Nanobody substitutions against ribonuclease Sa3

The surface this nanobody covered on Sa3, a bacterial guanyl-specific ribonuclease, was made largely of loops: an exposed stretch running through an alanine and a lysine, and an adjoining patch of arginine and histidine side chains. All structures and binding outcomes here are predictions from modelling, with nothing measured.

Target sequence: MGTVRESRLPVEARRTLVLIDKGGPFPYAKDGVVFGNFEGHLPKHRRGYYHEYTVSTPGSHDRGARRMVTGQGGEIYYTDDHYNSFRAVLR

Starting nanobody: QVQLVESGGGLVQAGASLRLSCAASGSISSRDIVAMGWYRQAPGKQRELVAAINSGGGITNYADSVKGRFTISRDRAKNMVYLQMNSLKPEDTAVYYCNFAMEKRGRESESWGQGTQVTVSS

Backbone model:
């Protein structure tokens, strides 16, 4: 799995991390829901280990394809292709 | 298809309370619902999330402007969601929309209600 430093993320992704650190408030009802990892692109863990958050796409009125995913161990993953691939975020 | 119907809106004085309800009409599997929420839109403003609750229960998300005054709750058996609105302010005047976020085998979808008007007079 590739990596990306937090400082190299799009500004919208860094804003989402700020909200995650604060515990909200989040802009979408789905923000913070369990991410199922059904396709197994992330390390395997029990259901409830991962949570997903929207990363705003400029000019879009829907959630778009960009997401942040957090794990219970403090892991952070970023996707810009709707969960098809991930990079681990280095803080 | 699932259709959501809001009820409980109206005109009230500042400081009053209202309780919004959202009922699904049609067939919906509760295991496909991942989150439920209330959004609002005031004239000339963008629609904003007011409160949300996830399908796992217990995790709620409130806009800062309503925290401590509004409470979201759900009835899992009936696929209903509620918004208790206390200490209403004129700034809470908006059309309130119910939203069910759904996911099946990684496919996301959502349903919206048509909205219910809440008007808070000073």
């Amino acid at each position: 799995m590739g990596t990306v430093r937090e400082s190299r993320l799009p500004v919208e992704a860094r804003r989402t991390l700020v909200l995650i650190d604060k515990g909200g408030p989040f802009p979408y009802a789905k923000d913070g829901v369990v991410f199922g990892n059904f396709e197994g692109h992330l390390p395997k863990h029990r259901r409830g280990y991962y949570h997903e958050y929207t990363v705003s796409t400029p000019g879009s009125h829907d959630r778009g394809a960009r997401r942040m995913v957090t794990g219970q161990g403090g892991e952070i993953y970023y996707t810009d292709d709707h969960y098809n691939s991930f990079r681990a975020v280095l803080r | 298809q699932v259709q959501l119907v809001e009820s409980g809106g109206g005109l009230v004085q500042a400081g009053a309370s209202l309780r919004l309800s959202c009922a699904a009409s049609g067939s919906i599997s509760s295991r496909d619902i991942v989150a439920m929420g209330w959004y609002r839109q005031a004239p000339g403003k963008q629609r904003e999330l007011v409160a949300a609750i996830n399908s796992g229960g217990g995790i709620t998300n409130y806009a800062d402007s309503v925290k401590g005054r509004f409470t979201i709750s759900r009835d899992r058996a009936k696929n209903m969601v509620y918004l208790q609105m206390n200490s209403l302010k004129p700034e809470d005047t908006a059309v309130y929309y119910c939203n069910f976020a759904m996911e099946k085998r990684g496919r996301e979808s959502e349903s919206w209600g048509q909205g219910t008007q809440v008007t808070v007079s000073s």

Numbering is sequential along each chain, rather than by an antibody scheme. Initially, binder Tyr39, Leu49 and Ala52 surrounded target Ala29, while CDR3 faced target Lys30. Each variant was built on the best design so far, called the reference.

1. G37T/E103D/G106Y altered binder Gly37, which grazed target Ala29; Glu103, salt-bridged to target Lys30; and Gly106, which brushed target His82. In their presence, predicted binding appeared greatly diminished. No reliable pose emerged, so the responsible substitution could not be identified.

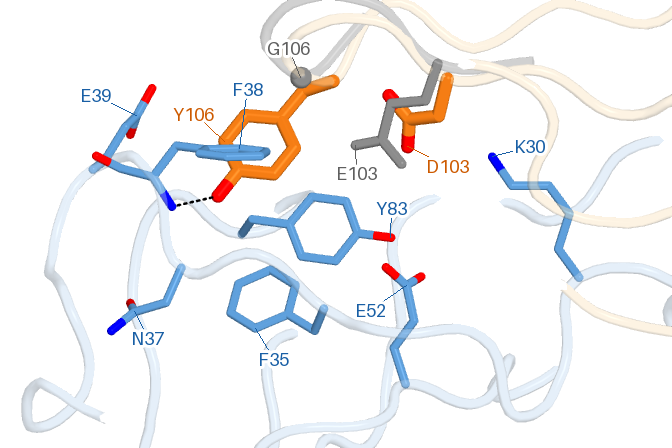
G106Y and E103D near target Lys30, Glu39 and Tyr83, with old side chains gray, new ones orange and target residues blue. The close-ups each come from a single predicted structure, whose polar contacts are dashed; some don't hold up in repeat predictions, and the text doesn't count them.

2. N54Q/E103S/K104G changed CDR2 Asn54, barely reaching target Gly32 and Val33; Glu103, paired with target Lys30 but near target Glu52; and Lys104, which lacked steady contacts. As a result, predicted affinity increased, and this became the reference. Gln54 hydrogen-bonded to the Gly32 backbone and lay against Val33, while binder Glu108 gained a hydrogen bond to target Tyr83. Glutamine's reach and relief of repulsion from Glu52 may both have helped, despite the lost salt bridge.

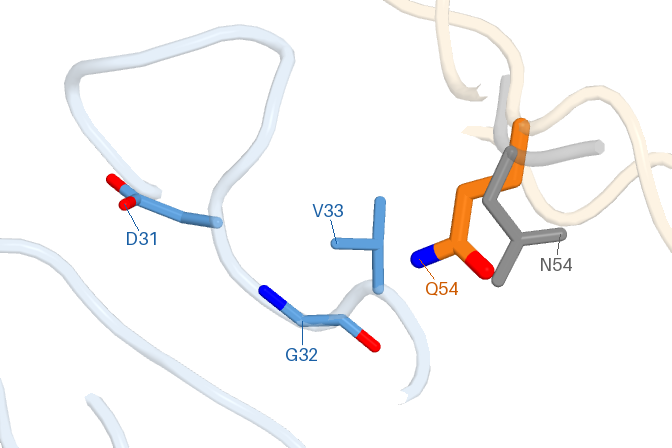
N54Q beside target Asp31, Gly32 and Val33.

3. N61F/R105Y replaced CDR2 Asn61, which rested on target Phe26 and hydrogen-bonded to its backbone, and CDR3 Arg105, then without a steady partner. Against the reference, the variant lost heavily on predicted affinity. Phe61 still touched Phe26 but could not hydrogen-bond; the pose shifted, and Gln54 lost its bond to target Gly32. The missing amide was a plausible cause, though not isolated.

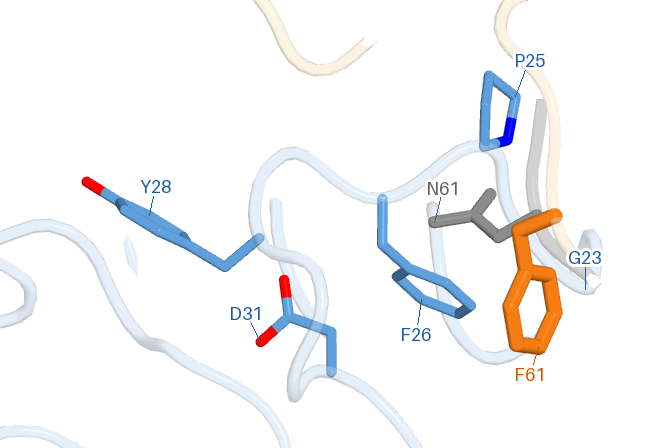
N61F with target Pro25, Phe26 and Tyr28.

4. G56L/E108D changed CDR2 Gly56, which had no steady contact, and CDR3 Glu108, which engaged target Lys30, Arg63, Arg67, His82 and Tyr83 but lay near Glu52. Together they improved modelled binding and were carried forward. Leu56 settled against target Val34, Asp108 kept the salt bridges without approaching Glu52, and the binder's Gly106 backbone bonded to His82. Added nonpolar contact, reduced repulsion or both could explain the gain.

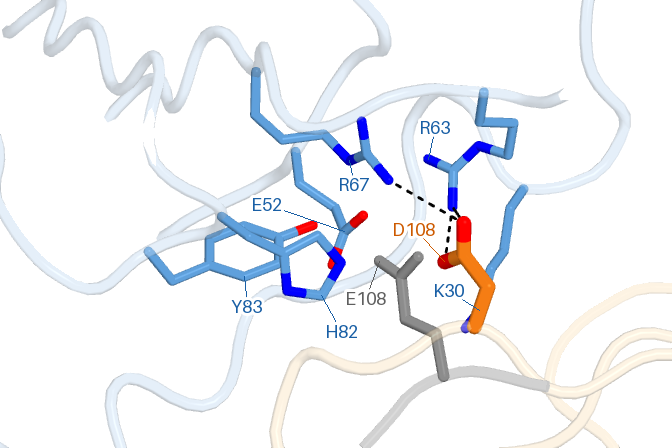
E108D among target Lys30, Glu52, Arg63 and Arg67.

5. Q54R/R107N replaced Gln54, bonded to target Gly32, and Arg107, which skimmed target His82. Put simply, the binder was expected to stick less tightly. Yet Arg54 retained the backbone bond and Asn107 gained a hydrogen bond to His82, so the contacts did not explain the decline.

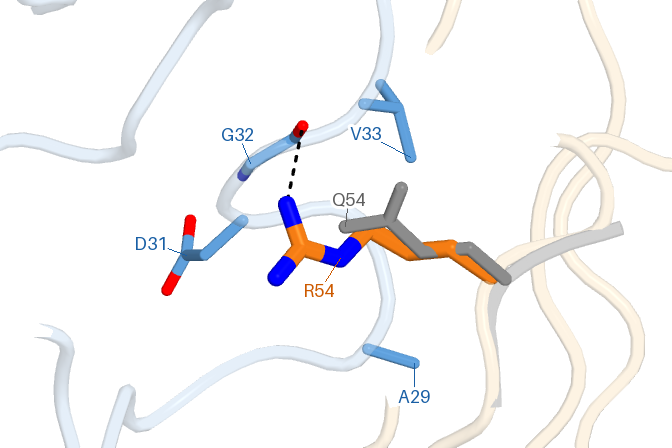
Q54R beside target Asp31, Gly32 and Val33.

6. N61V exchanged the asparagine bonded to target Phe26 for a branched, nonpolar residue. With it present, computed binding appeared much weaker. Val61 made no steady contact, and binder Asp64 left target Pro25. This lone substitution suggested that the asparagine anchored that edge of the interface.

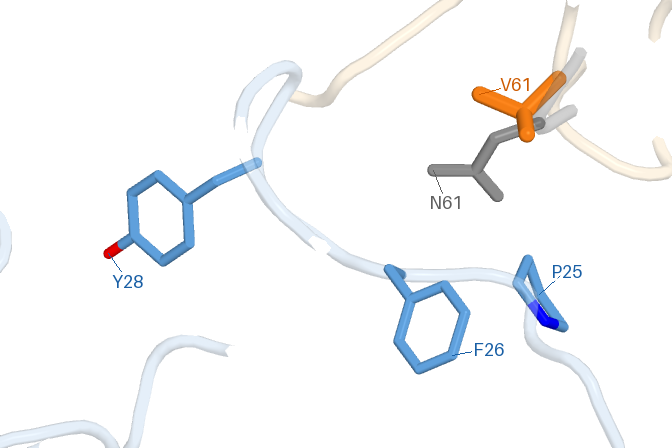
N61V near target Pro25, Phe26 and Tyr28.

7. R105Q/D108Y removed two CDR3 charges: Arg105, by now paired with target Glu39, and Asp108, paired with target Lys30, Arg63 and Arg67. Predicted affinity decreased sharply as a result. Gln105 found no partner, Tyr108 merely leaned on Lys30, and backbone hydrogen bonds from binder Met102 and Gly106 disappeared. Lost charge complementarity was the likely reason.

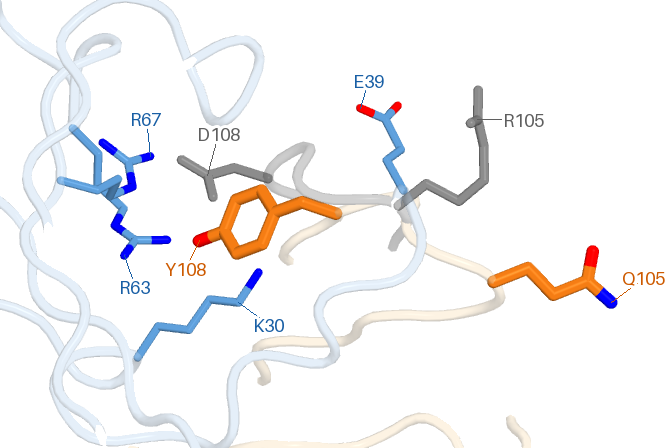
D108Y and R105Q with target Lys30, Glu39, Arg63 and Arg67.

8. D108T changed only the aspartate facing that basic cluster. Against the reference, it lost on predicted affinity. Thr108 hydrogen-bonded to target Lys30, but its salt bridges were gone, as was the bond from the binder's Met102 backbone. A neutral hydroxyl apparently could not replace a carboxylate here.

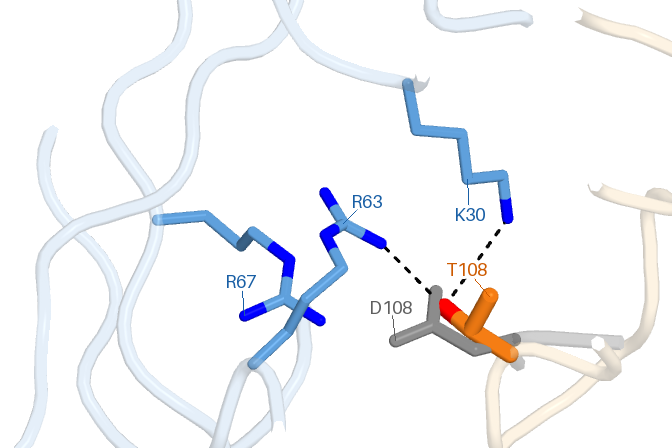
D108T facing target Lys30, Arg63 and Arg67.

9. A35Y/N99Q/G106L enlarged Ala35, lying against target Ala29; Asn99, just touching the same residue; and Gly106, whose backbone bonded to target His82. Introduced together, they severely impaired modelled binding. The complex could not be modelled with confidence; crowding around Ala29 was one possible cause.

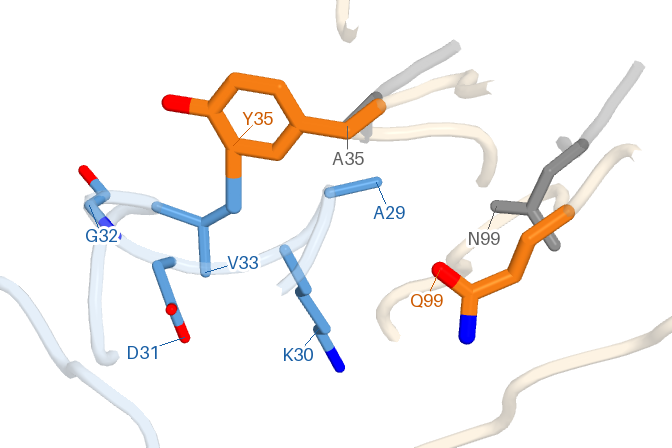
A35Y and N99Q along target Ala29 to Val33.

10. V34S/L56E/G106Y altered binder Val34, resting on target Lys30; Leu56, on target Val34; and Gly106, bonded to target His82. The binder was predicted to stick about as well as before, and the reference stayed. Ser34 made only glancing contact and Tyr106 lost the backbone bond, while Glu56 kept its packing and paired with target Arg47. Gains and losses may have cancelled.

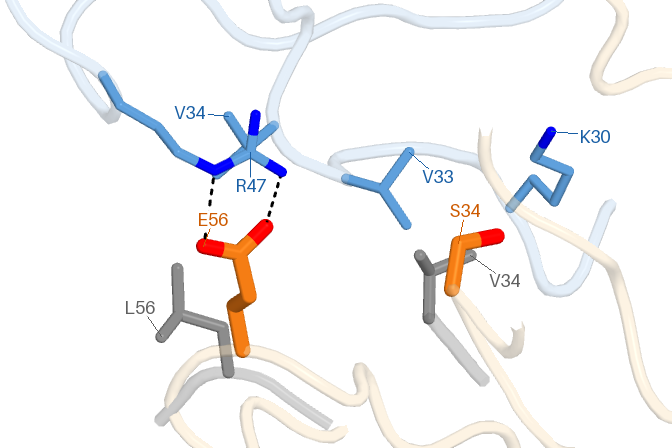
L56E and V34S with target Lys30, Val33, Val34 and Arg47.

11. N61L/R105Q/D108L replaced the residues holding target Phe26, Glu39 and the basic cluster, respectively. In their presence, predicted binding appeared far weaker. No dependable pose was found, consistent with removing polar anchors on both sides of the interface.

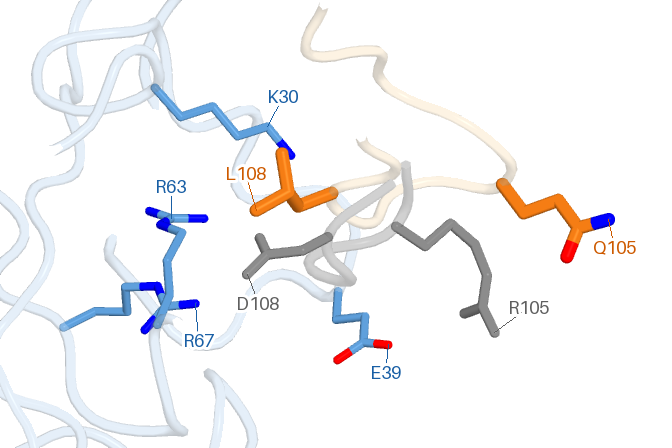
D108L and R105Q, laid onto the reference pose, with target Lys30, Glu39, Arg63 and Arg67.

12. A35Y alone put an aromatic ring where a CDR1 methyl group met target Ala29. As a result, computed affinity fell steeply. Again there was no credible pose, probably because tyrosine did not fit; this substitution could by itself have accounted for variant 9.

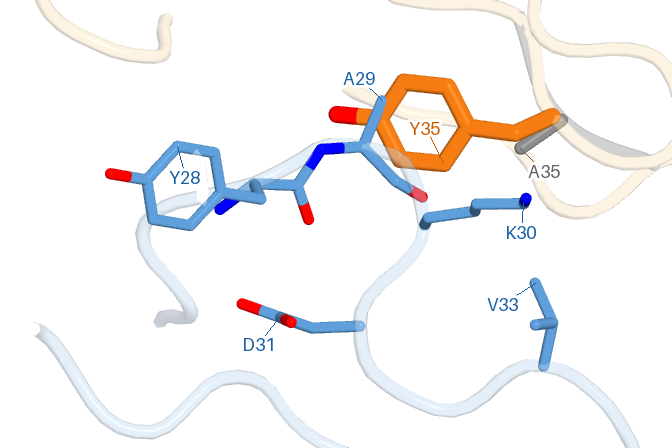
A35Y, laid onto the reference pose, near target Tyr28, Ala29 and Lys30.

13. V34A/N61S/S109I changed binder Val34, against target Lys30; Asn61, bonded to target Phe26; and Ser109, at the fringe of Lys30. The variant lost to the reference on predicted affinity. Ala34 still touched Lys30, but Ser61 and Ile109 made no steady contact, and binder Tyr39 stopped packing against target Ala29. Serine may have been too short to reach Phe26.

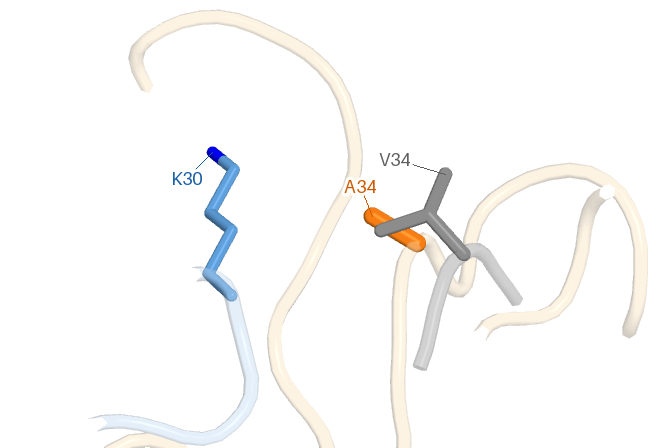
V34A beside target Lys30.

14. Q54V shortened the side chain that reached target Gly32 and Val33. In this binder, it strongly impaired predicted binding. Val54 still lay against Val33 but had no polar group for the Gly32 backbone, suggesting that nonpolar contact alone was insufficient here.

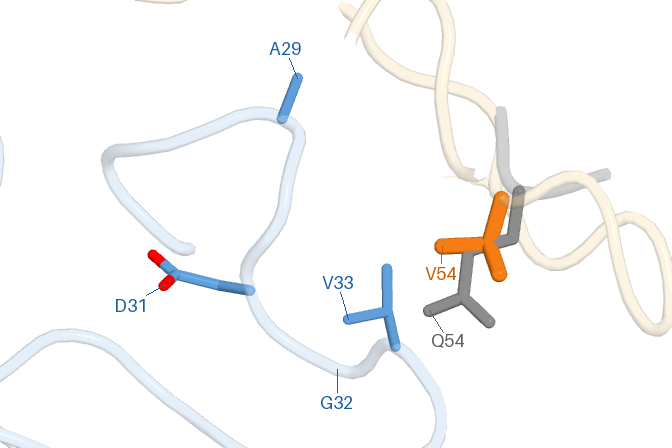
Q54V near target Gly32 and Val33.

15. S109D added a charge at the CDR3 serine that grazed target Lys30. Put simply, it was predicted to make the binder stick more tightly, and it became the reference. Asp109 formed salt bridges with target Lys30 and Arg63, and binder Arg105 took over from Gly106 in hydrogen-bonding to target His82. The extra carboxylate presumably suited this positively charged patch.

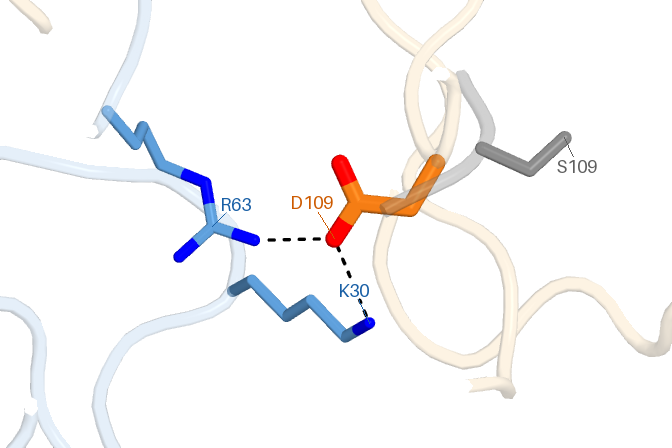
S109D facing target Lys30 and Arg63.

16. A52W placed tryptophan at the CDR2 alanine that touched target Ala29. In its presence, modelled binding appeared drastically reduced. No trustworthy pose remained, likely because the indole overfilled a snug site.

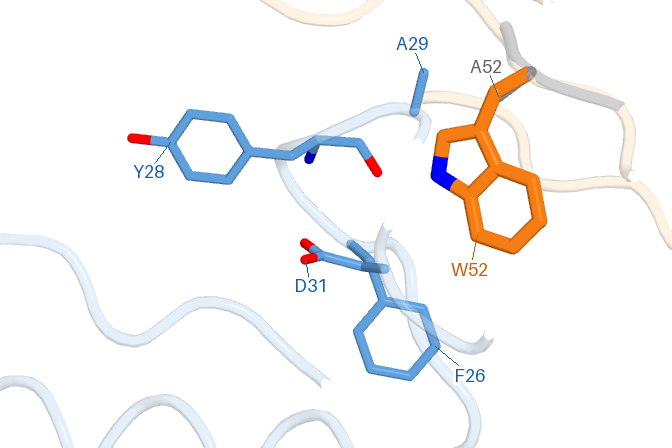
A52W, laid onto the reference pose, with target Phe26, Tyr28 and Ala29.

17. L56I/A101I/R105K changed Leu56, now barely meeting target Val34; Ala101, against target Lys30; and Arg105, engaging target Glu39, His82, Tyr83 and Asn84. Predicted affinity consequently dropped a long way. Ile56 and Lys105 had no steady contacts, and although Ile101 still touched Lys30, binder Val34, Met102 and Asp109 lost hold of it. Lysine may have been a poor mimic of arginine's guanidinium, or Ile101 may have crowded Lys30.

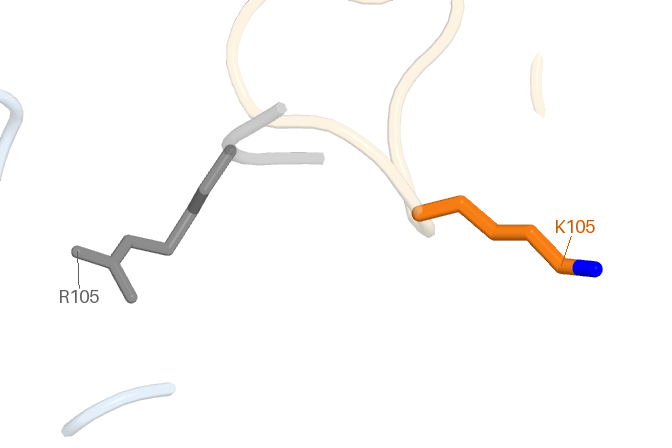
R105K, with the old binder laid onto the new pose and no target residue close enough to draw.

18. R107K swapped a CDR3 arginine that lightly touched target Asp62, Ala65 and His82. Against the reference, it roughly tied on predicted affinity and was not kept. Lys107 made no steady contact, suggesting a peripheral position that accepted either basic residue.

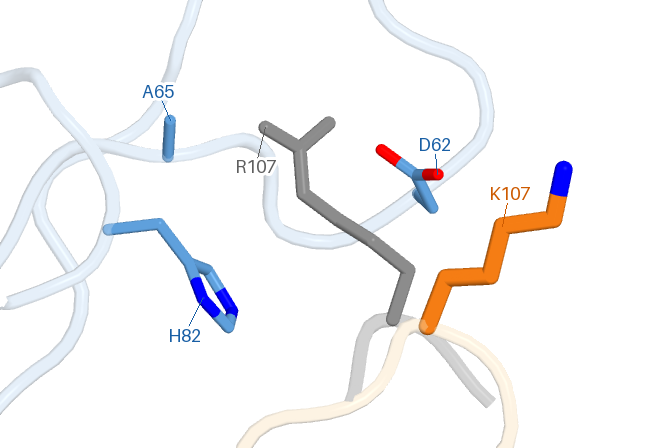
R107K near target Asp62, Ala65 and His82.

19. A35L/D109A altered Ala35, now just brushing target Ala29, Lys30 and Val33, and Asp109, salt-bridged to target Lys30 and Arg63. Together they greatly impaired computed binding. No convincing pose resulted; crowding at 35 and the missing charge at 109 were both plausible causes.

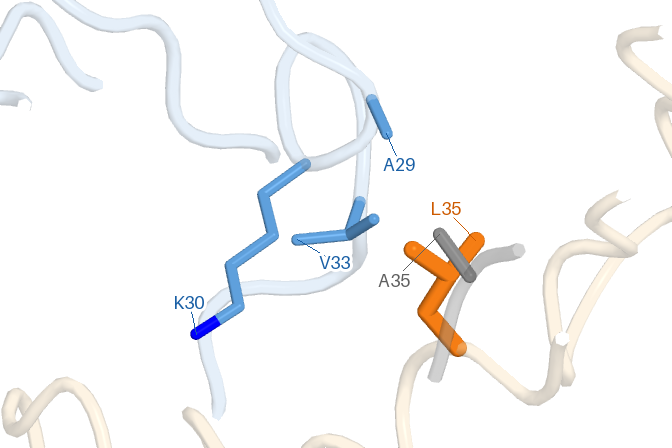
A35L beside target Ala29, Lys30 and Val33.

The best design was variant 15, carrying N54Q/G56L/E103S/K104G/E108D/S109D. It had a confidently modelled interface and was predicted to bind far better than the starting nanobody.

Final sequence: QVQLVESGGGLVQAGASLRLSCAASGSISSRDIVAMGWYRQAPGKQRELVAAIQSLGGITNYADSVKGRFTISRDRAKNMVYLQMNSLKPEDTAVYYCNFAMSGRGRDDESWGQGTQVTVSS

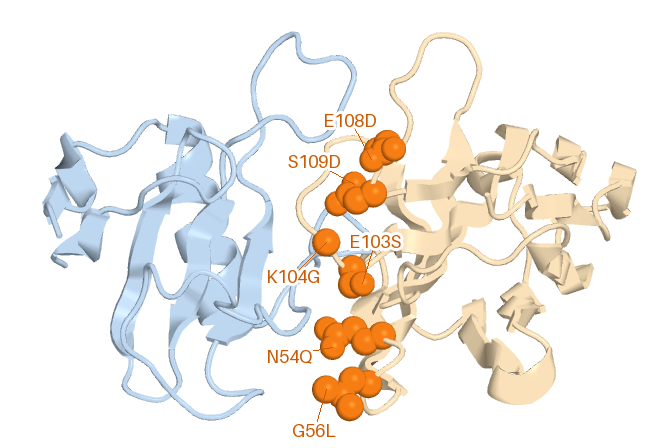
The final complex, with the target pale blue, the binder pale orange and side chains differing from the start as orange spheres.

The predictions favored a close fit around target Ala29, with binder Tyr39 bonding to its backbone, Leu49 packed alongside, and alanines at 35 and 52. They also favored amides that reached exposed target backbone: Asn61 for Phe26 and Gln54 for Gly32.

In CDR3, they favored aspartate facing target Lys30 and Arg63. Asp108 filled that role at first, while Asp109 held the steady salt bridges in the final model. Binder Val34, Ala101 and the backbones of Met102 and Gly104 also held Lys30, and Arg105 spanned target Glu39 and His82 to Asn84. Positions 56 and 107 appeared more forgiving. The changes to avoid, by these predictions, were bulk at 35 or 52, nonpolar replacements at 54 or 61, and removing the acid facing the basic patch; every variant that replaced Arg105 also fared poorly, though always alongside other substitutions.